The target is a phage tail assembly protein from Brevundimonas.

Target sequence: MSDDAQTAEKKRLTVNVPLDTAIMRGKQEIKSLTLRKPKGGALSGVKTVDLLNLDLVAASKVVPRISSPRITAQEFLDMEAEDCVAVAGEVAAFLLQKRQKVEHGLEA

Starting antibody Fv, with its heavy (HC) and light (LC) chains each numbered sequentially: VH: QVQLQESGAGLVKPSETLSLTCGVAGGSIRDYAWSWIRQPPGKGLEWIGEILQGEVTNYNPSLKSRVTISVDTSKSQFSLKLSSVTAADTAVYYCARLPFGRMEPGDDSYWGQGTLVTVSS VL: DIQMTQSPSILSASVGDRVTITCRASQSVDDGLAWYQQKPGKAPTLVIYDASNLQSGVPSRFSGTESGTEFTLTISSLQPDDFATYYCQQYFSHPYTFGQGTKLEIK

Predicted complex (target, then binder):
């Protein structure tokens, strides 16, 4: 158990999403994606409401802009549905960080 | 402003373990990908590997059996261990935050100054 | 692994010249390619990201282009500060790989 005094009060800039089914790219298996928090430019041409509603077409435009390793929109859309939703959910979570304060519930 | 600084022994004996630490200031070590890169004197750059989220590692297959990258979040440091070194491992070692995903205006790559590690008897 | 083949290895040029450096990927890297400048004794610095985007603070005489798997760094009018070694690096697929470098020398 790690006690990072900054974790509870600091917005996360990246998240790692394990994939239930690896993306195959030539010789490489991609077993997880690390996503960075998108800035406004990464959302260009995409409605934020669609991302918040887990629209996979909207996610397919944003995920390629923010993932490591980089994946294509086609690679994203070829993933199993549960992996698409998991990744899209983390994108949506980034958008909600401003409206949620990081609380441990310690005052309750 | 992200700032990185390598530290560790500059001389390592053959067959021993090379060990370096990179201090990270101006950013959270648990975010992004943090890489080790090396450059033999007068030669090109070789990516050794990275650590993401403070725990997910990706290593260059050419070095994978000998490489360990780890994080100490309490010290804002990540480390490289390279076992069973030979003279071929003599290089300047850099820690860095390399381009991550599609870059945005204002993003950069951030590199330490580099530290020479010599493998010699 | 994606091999990045840089040419030429050494380029001799004079101030004011237009120079081009080429980097060819062994397979698609999309636009996940960076160009770095490295001066002796210093760490590399980013010049071009995402194949064609100029890094903030880099002079506009630098530009990057791509055609399929071929990437080109161009310096339109070479200045004294531009003599250095240049590396391309793909960050599309693991392991990330660098070109072998191009040393840009004064004549």
């Amino acid at each position: 158990m790690s006690d990072d005094a900054q974790t509870a009060e600091k917005k996360r800039l990246t998240v790692n999403v394990p994939l239930d089914t690896a993306i195959m790219r030539g010789k490489q298996e991609i077993k997880s994606l690390t996503l960075r928090k998108p800035k406004g430019g990464a959302l260009s041409g995409v409605k934020t409401v669609d991302l918040l509603n887990l629209d996979l077409v909207a996610a397919s435009k944003v995920v390629p802009r923010i993932s490591s390793p980089r994946i294509t929109a086609q690679e994203f859309l070829d993933m199993e549905a549960e992996d698409c939703v998991a990744v899209a959910g983390e994108v949506a979570a980034f958008l909600l960080q401003k409206r949620q304060k990081v609380e441990h519930g310690l005052e309750a | 402003q992200v700032q990185l600084q390598e530290s560790g022994a500059g001389l390592v004996k053959p067959s021993e373990t090379l060990s370096l630490t990179c201090g990270v200031a101006g950013g959270s070590i648990r975010d992004y990908a943090w890489s080790w890169i090396r450059q033999p004197p007068g030669k090109g750059l070789e990516w050794i590997g990275e650590i993401l989220q403070g725990e997910v590692t990706n290593y260059n297959p050419s070095l994978k059996s000998r490489v360990t990258i780890s994080v100490d979040t309490s010290k804002s440091q990540f480390s490289l261990k390279l076992s069973s070194v030979t003279a071929a491992d003599t290089a300047v070692y850099y820690c860095a935050r390399l381009p991550f995903g599609r870059m945005e205006p204002g993003d950069d790559s951030y590199w330490g100054q580099g530290t020479l590690v010599t493998v010699s008897s | 692994d994606i091999q990045m083949t840089q040419s030429p290895s050494i380029l001799s040029a004079s101030v004011g010249d237009r120079v081009t450096i080429t980097c060819r990927a062994s397979q698609s890297v999309d636009d996940g390619l960076a160009w770095y400048q490295q001066k002796p004794g210093k760490a590399p610095t980013l010049v071009i990201y995402d194949a064609s985007n100029l890094q903030s603070g880099v002079p506009s005489r630098f530009s990057g282009t791509e055609s399929g798997t071929e990437f080109t760094l161009t310096i339109s009018s070479l200045q004294p500060d531009d003599f250095a070694t240049y590396y391309c690096q793909q960050y599309f697929s693991h392991p990330y790989t660098f070109g072998q470098g191009t040393k840009l020398e004064i004549k």

None of these binders has been made or tested; all structures and binding effects are predictions.

Given LC His94Leu in CDR-L3, predicted binding stays about level. The hydrogen bond to target Gln28 uses this residue's backbone and survives the change. Packing against target Pro69 is lost, apparently at little cost. The starting design remains the template, the best design so far, on which each mutant is built.

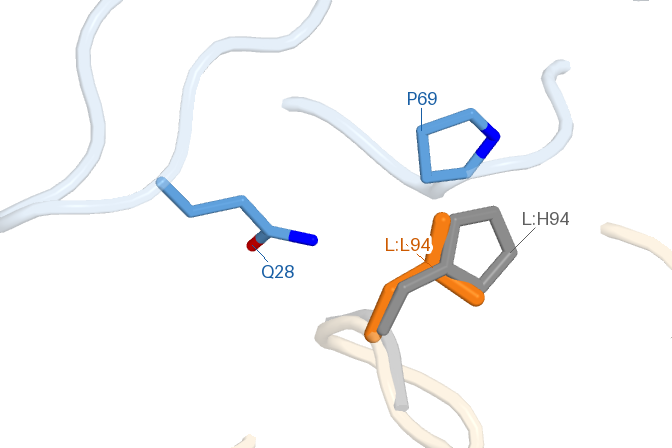
LC His94Leu is shown with the old side chain gray, the new one orange, and target Gln28 and Pro69 blue. Only one of the repeated predictions is pictured each time, with dashes for its possible hydrogen bonds; some don't hold up in repeat predictions, and the text doesn't count them.

All told, the LC Gly32Gln mutant is expected to bind far more weakly. This CDR-L1 glycine only grazes target Arg70, and with glutamine the complex cannot be modelled reliably. There may be too little room here for a long side chain.

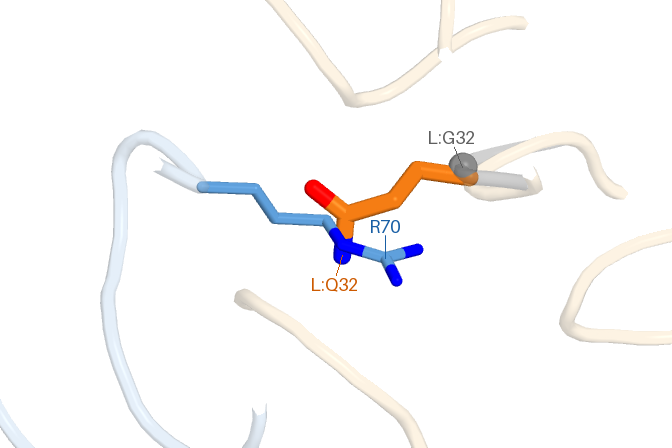
LC Gly32Gln is overlaid on the template's pose beside target Arg70.

For LC Phe92Asp, the model reports severely impaired binding. The CDR-L3 phenylalanine lies against target Arg25, Arg70 and Thr72, while the mutant finds no dependable placement. Although aspartate complements arginine in charge, it probably cannot replace the ring's broad packing surface.

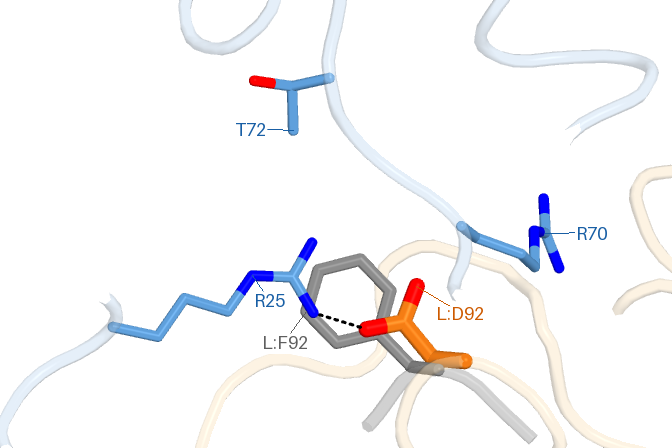
LC Phe92Asp is shown with target Arg25, Arg70 and Thr72.

The HC Met103Gln mutant's predicted affinity is roughly maintained. Methionine at this CDR-H3 position merely brushes target Arg36, and glutamine makes no lasting contact, so neither seems to contribute much. The template keeps methionine.

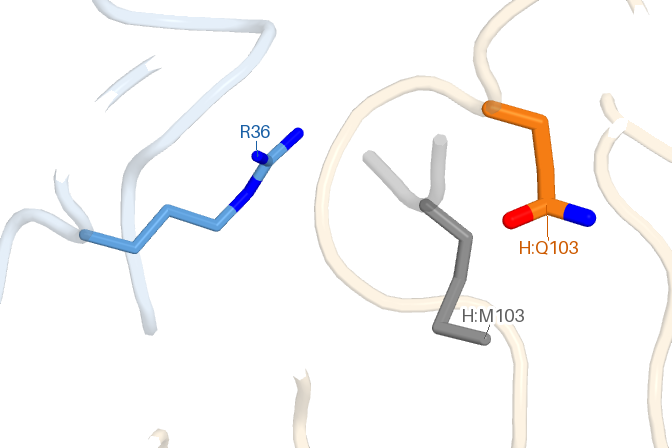
HC Met103Gln is shown near target Arg36.

The computed verdict on HC Phe100Arg is a large loss in affinity. This CDR-H3 ring rests on target strand residues Thr14, Thr34, Leu35 and Arg36 and on loop residue Ser68. Arginine yields no trustworthy complex, plausibly because it removes that packing and brings a positive charge close to target Arg36.

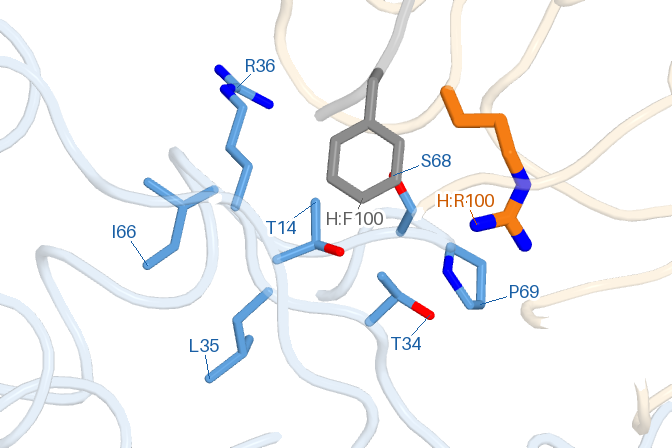
HC Phe100Arg is shown among target Thr14, Thr34, Leu35, Arg36 and Ser68.

As modelled, HC Arg30Thr makes little difference to binding. The CDR-H1 arginine forms a salt bridge with target Asp4 but also sits near target Arg12, whereas threonine just skims target Thr14. Losing an attraction and a repulsion together may balance out, and the change is not kept.

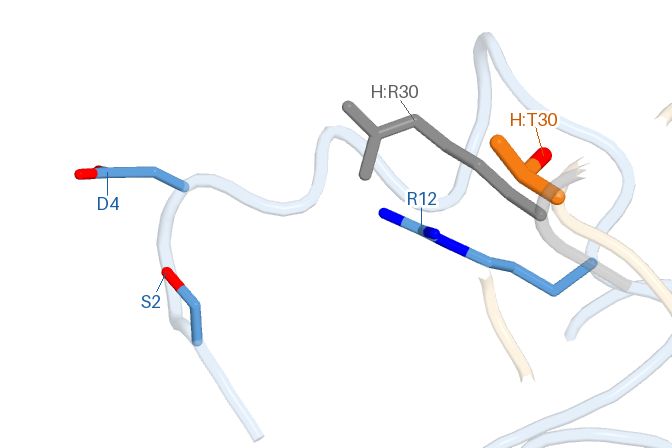
HC Arg30Thr is shown with target Ser2, Asp4 and Arg12.

With HC Arg30Asp, predicted binding again stays about level. The bridge to target Asp4 disappears, as does one between HC Glu104 and target Arg36, while LC Ser93 gains a hydrogen bond to target Arg25. Positive, neutral and negative residues thus fare alike at HC position 30 in this template, which retains arginine.

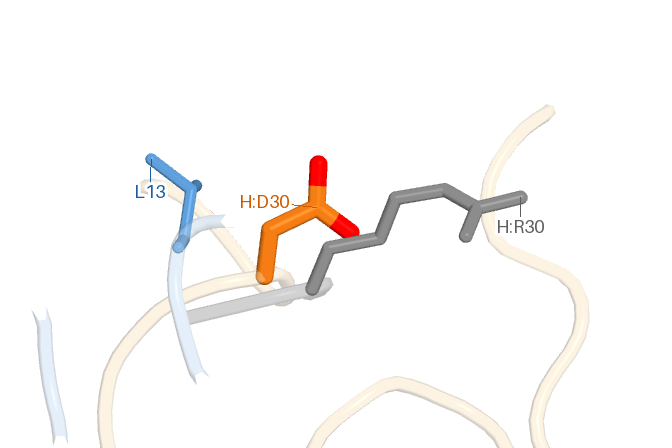
HC Arg30Asp is shown near target Leu13, with the template overlaid on the mutant's pose.

Overall, the HC Asp31Gly mutant is predicted to bind far more strongly. The CDR-H1 aspartate hydrogen-bonds to target Thr14 and the backbones of Leu13 and Thr14, and packs against Leu13; glycine hardly reaches either residue. However, HC Arg30 now lies against Leu13 and bonds to the backbone of target Lys11, and HC Phe100 adds target Ser67. Some contacts lapse, including the salt bridge from HC Asp107 to target Arg36. Glycine may let the loop settle better while avoiding the cost of stripping water from a carboxylate. This mutant becomes the template.

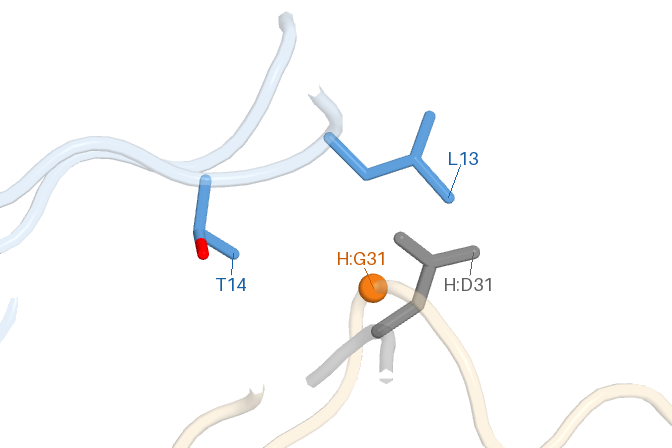
HC Asp31Gly is shown with target Leu13 and Thr14, the previous template overlaid on the mutant's pose.

For HC Glu50His, the model indicates greatly impaired binding. The CDR-H2 glutamate has only marginal contact with target Ser68, yet the mutant cannot be placed with confidence. So slight a contact does not explain the loss.

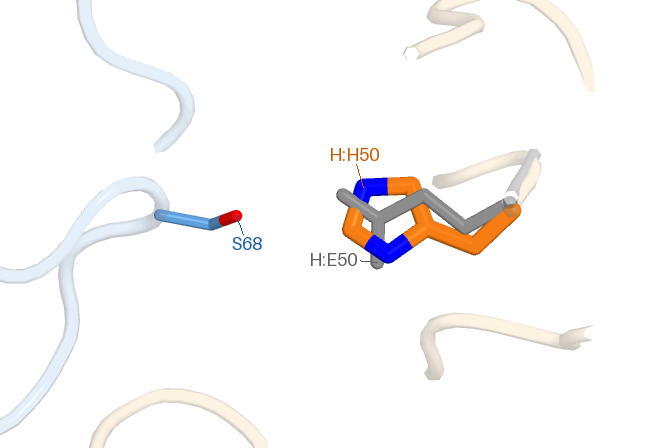
HC Glu50His is overlaid on the template's pose beside target Ser68.

The LC Gly32Tyr mutant's computed affinity decreases sharply. Like glutamine, tyrosine gives no reliable complex when it replaces the glycine beside target Arg70. Their shared result suggests a need for glycine's small size or backbone freedom.

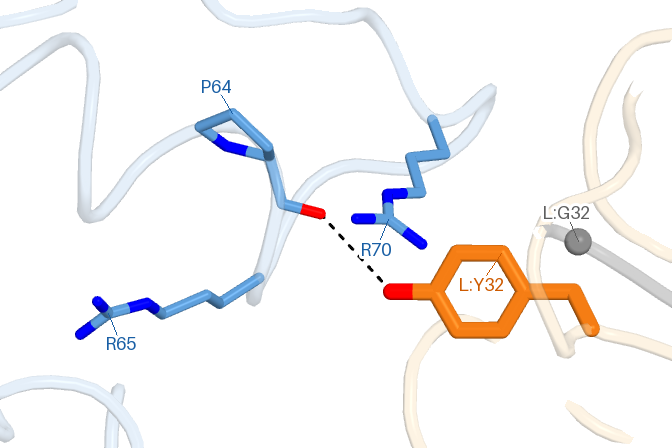
LC Gly32Tyr is shown with target Pro64, Arg65 and Arg70.

The prediction for LC Phe92Ile reads as a large loss in affinity. Isoleucine keeps the backbone hydrogen bond to target Arg25 and the packing against Arg70, even adding a main-chain bond to the latter. It loses packing against target Arg25 and Thr72, however, and LC Tyr91 no longer rests on Arg70. Hydrophobicity alone appears insufficient without the ring's reach and flat face.

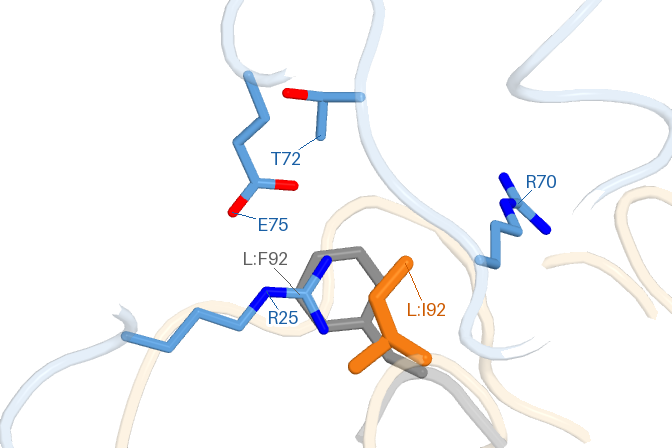
LC Phe92Ile is shown with target Arg25, Arg70, Thr72 and Glu75.

As the model sees it, HC Leu52Ile is a gain for binding. Leucine in CDR-H2 packs against target Thr34; isoleucine meets both Thr34 and Thr14, and neighbouring HC Gln53 gains a hydrogen bond to the Thr14 backbone. Since the two side chains are isomers, the benefit probably comes from shape, with branching nearer the backbone suiting these strands. The change joins HC Asp31Gly in the template.

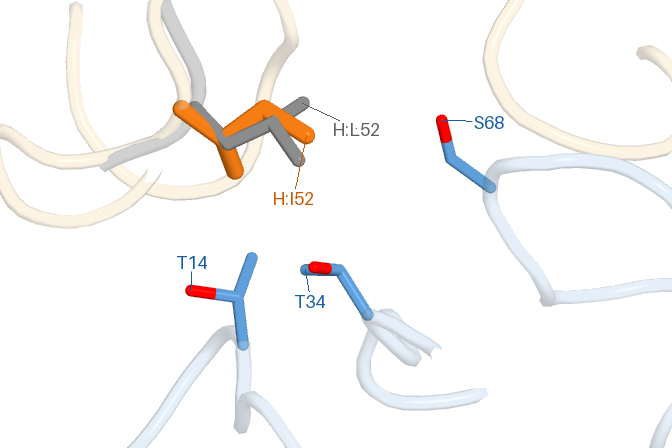
HC Leu52Ile is shown with target Thr14, Thr34 and Ser68.

Given LC Phe92Tyr, predicted binding drops. Tyrosine adds hydrogen bonds to target Arg25 and Glu75 and still lies against Arg25 and Thr72, but it gives up packing against Arg70. Taken with the aspartate and isoleucine mutants, this suggests that covering Arg25, Arg70 and Thr72 together matters more than adding polar contacts.

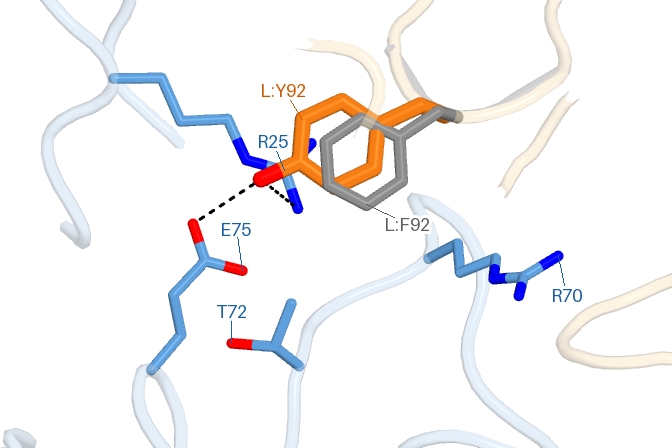
LC Phe92Tyr is shown with target Arg25, Arg70, Thr72 and Glu75.

On balance, the HC Arg102Asn mutant is expected to bind more weakly. Asparagine preserves this CDR-H3 position's backbone hydrogen bonds to target Arg36 and Arg65, along with packing against Arg65. It also removes a positive charge near target Arg70, which would ordinarily help, so the contacts leave this result unexplained.

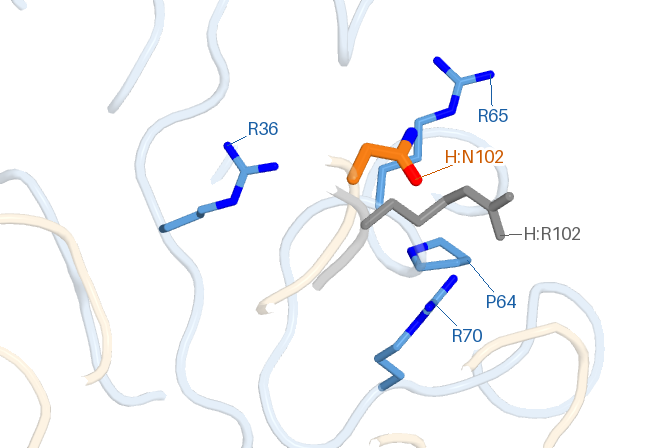
HC Arg102Asn is shown with target Arg36, Pro64, Arg65 and Arg70.

Modelling HC Phe100Val gives severely impaired binding. The template's phenylalanine spans target Thr34, Arg36, Ser67 and Ser68, whereas valine scarcely reaches Arg36. The backbone hydrogen bond from this position to Arg36 also goes, as does the salt bridge from HC Glu104. Valine is nonpolar but seems too small for the site; with the arginine result, this points to a need for a large, uncharged ring.

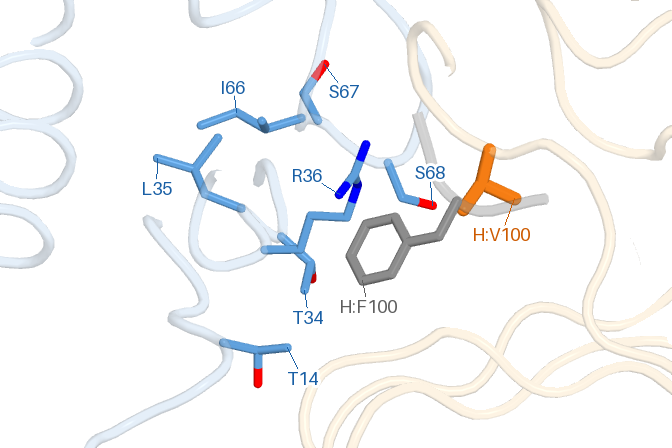
HC Phe100Val is shown among target Thr14, Thr34, Arg36, Ser67 and Ser68.

The LC Tyr91Asp mutant's predicted affinity increases. Tyrosine in CDR-L3 leans on target Arg70, while aspartate forms a salt bridge with it, joining LC Asp31 and Asp50 around the same positive charge. Across the interface, HC Glu55 gains contacts with target Thr14 and Val15, as HC Gln53 releases Thr14 and HC Val56 releases target Asn16. The new charge pair is a likely source of the gain, though these shifts may contribute. The change is carried into the template.

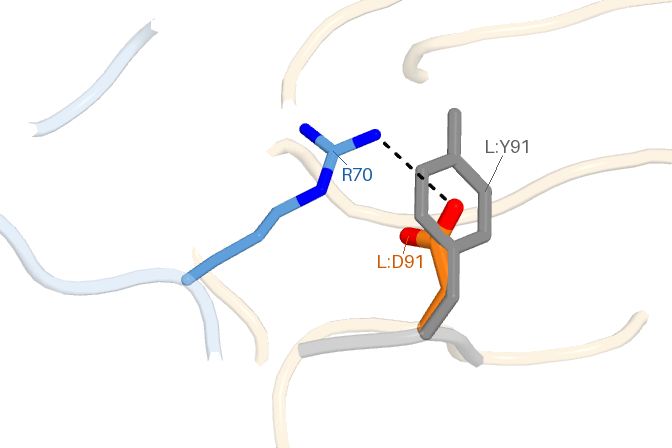
LC Tyr91Asp is shown beside target Arg70.

The computed verdict on LC Asp91Trp is a loss in affinity. Tryptophan trades the salt bridge for a glancing contact with target Arg70, and HC Glu55 loses its hold on target Thr14 and Val15. New hydrogen bonds from LC His94 and Tyr96 to target Ser68 apparently do not compensate. Aspartate outranks both aromatic residues tried here, which suggests that charge counts for more than bulk.

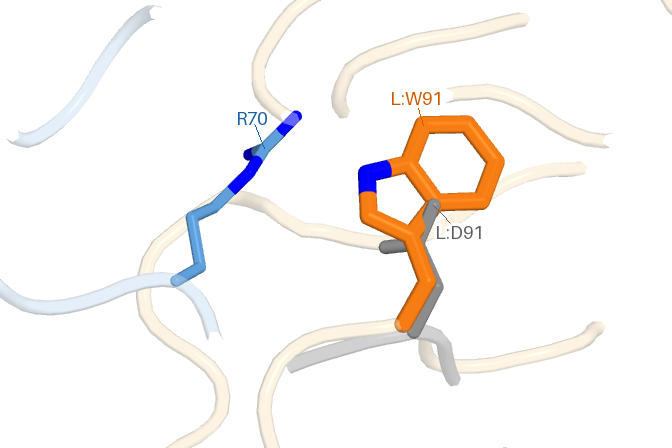
LC Asp91Trp is shown beside target Arg70.

The best design of the series is HC Asp31Gly + HC Leu52Ile + LC Tyr91Asp. It is predicted to bind far more strongly than the starting design, and its interface is modelled with confidence.

Final sequence: VH: QVQLQESGAGLVKPSETLSLTCGVAGGSIRGYAWSWIRQPPGKGLEWIGEIIQGEVTNYNPSLKSRVTISVDTSKSQFSLKLSSVTAADTAVYYCARLPFGRMEPGDDSYWGQGTLVTVSS VL: DIQMTQSPSILSASVGDRVTITCRASQSVDDGLAWYQQKPGKAPTLVIYDASNLQSGVPSRFSGTESGTEFTLTISSLQPDDFATYYCQQDFSHPYTFGQGTKLEIK

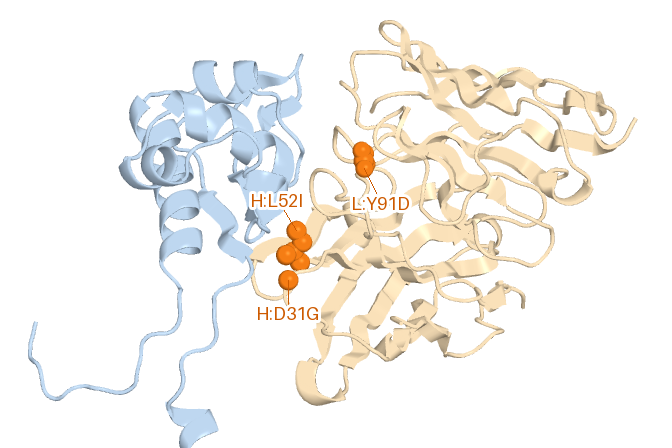
The final complex is shown with the target pale blue, the binder pale orange, and side chains that differ from the start as orange spheres.

Against this target, the predictions favor two phenylalanine anchors. HC Phe100 covers the target strands at Thr14 and Thr34 to Arg36, together with loop residues Ser67 and Ser68, while LC Phe92 covers target Arg25, Arg70 and Thr72. They also favor an acidic cluster of LC Asp31, Asp50 and Asp91 around target Arg70, although only position 91 is varied here. Near target Thr14, glycine is preferred at HC position 31 and isoleucine at HC position 52.

The changes to avoid, on these predictions, are bulky residues at LC Gly32, smaller or more polar replacements for either phenylalanine, and HC Glu50His and HC Arg102Asn. HC positions 30 and 103 and LC position 94 tolerate the substitutions tried. Extra hydrogen bonds are an unreliable guide to predicted affinity, particularly when they come at the expense of an anchor's packing.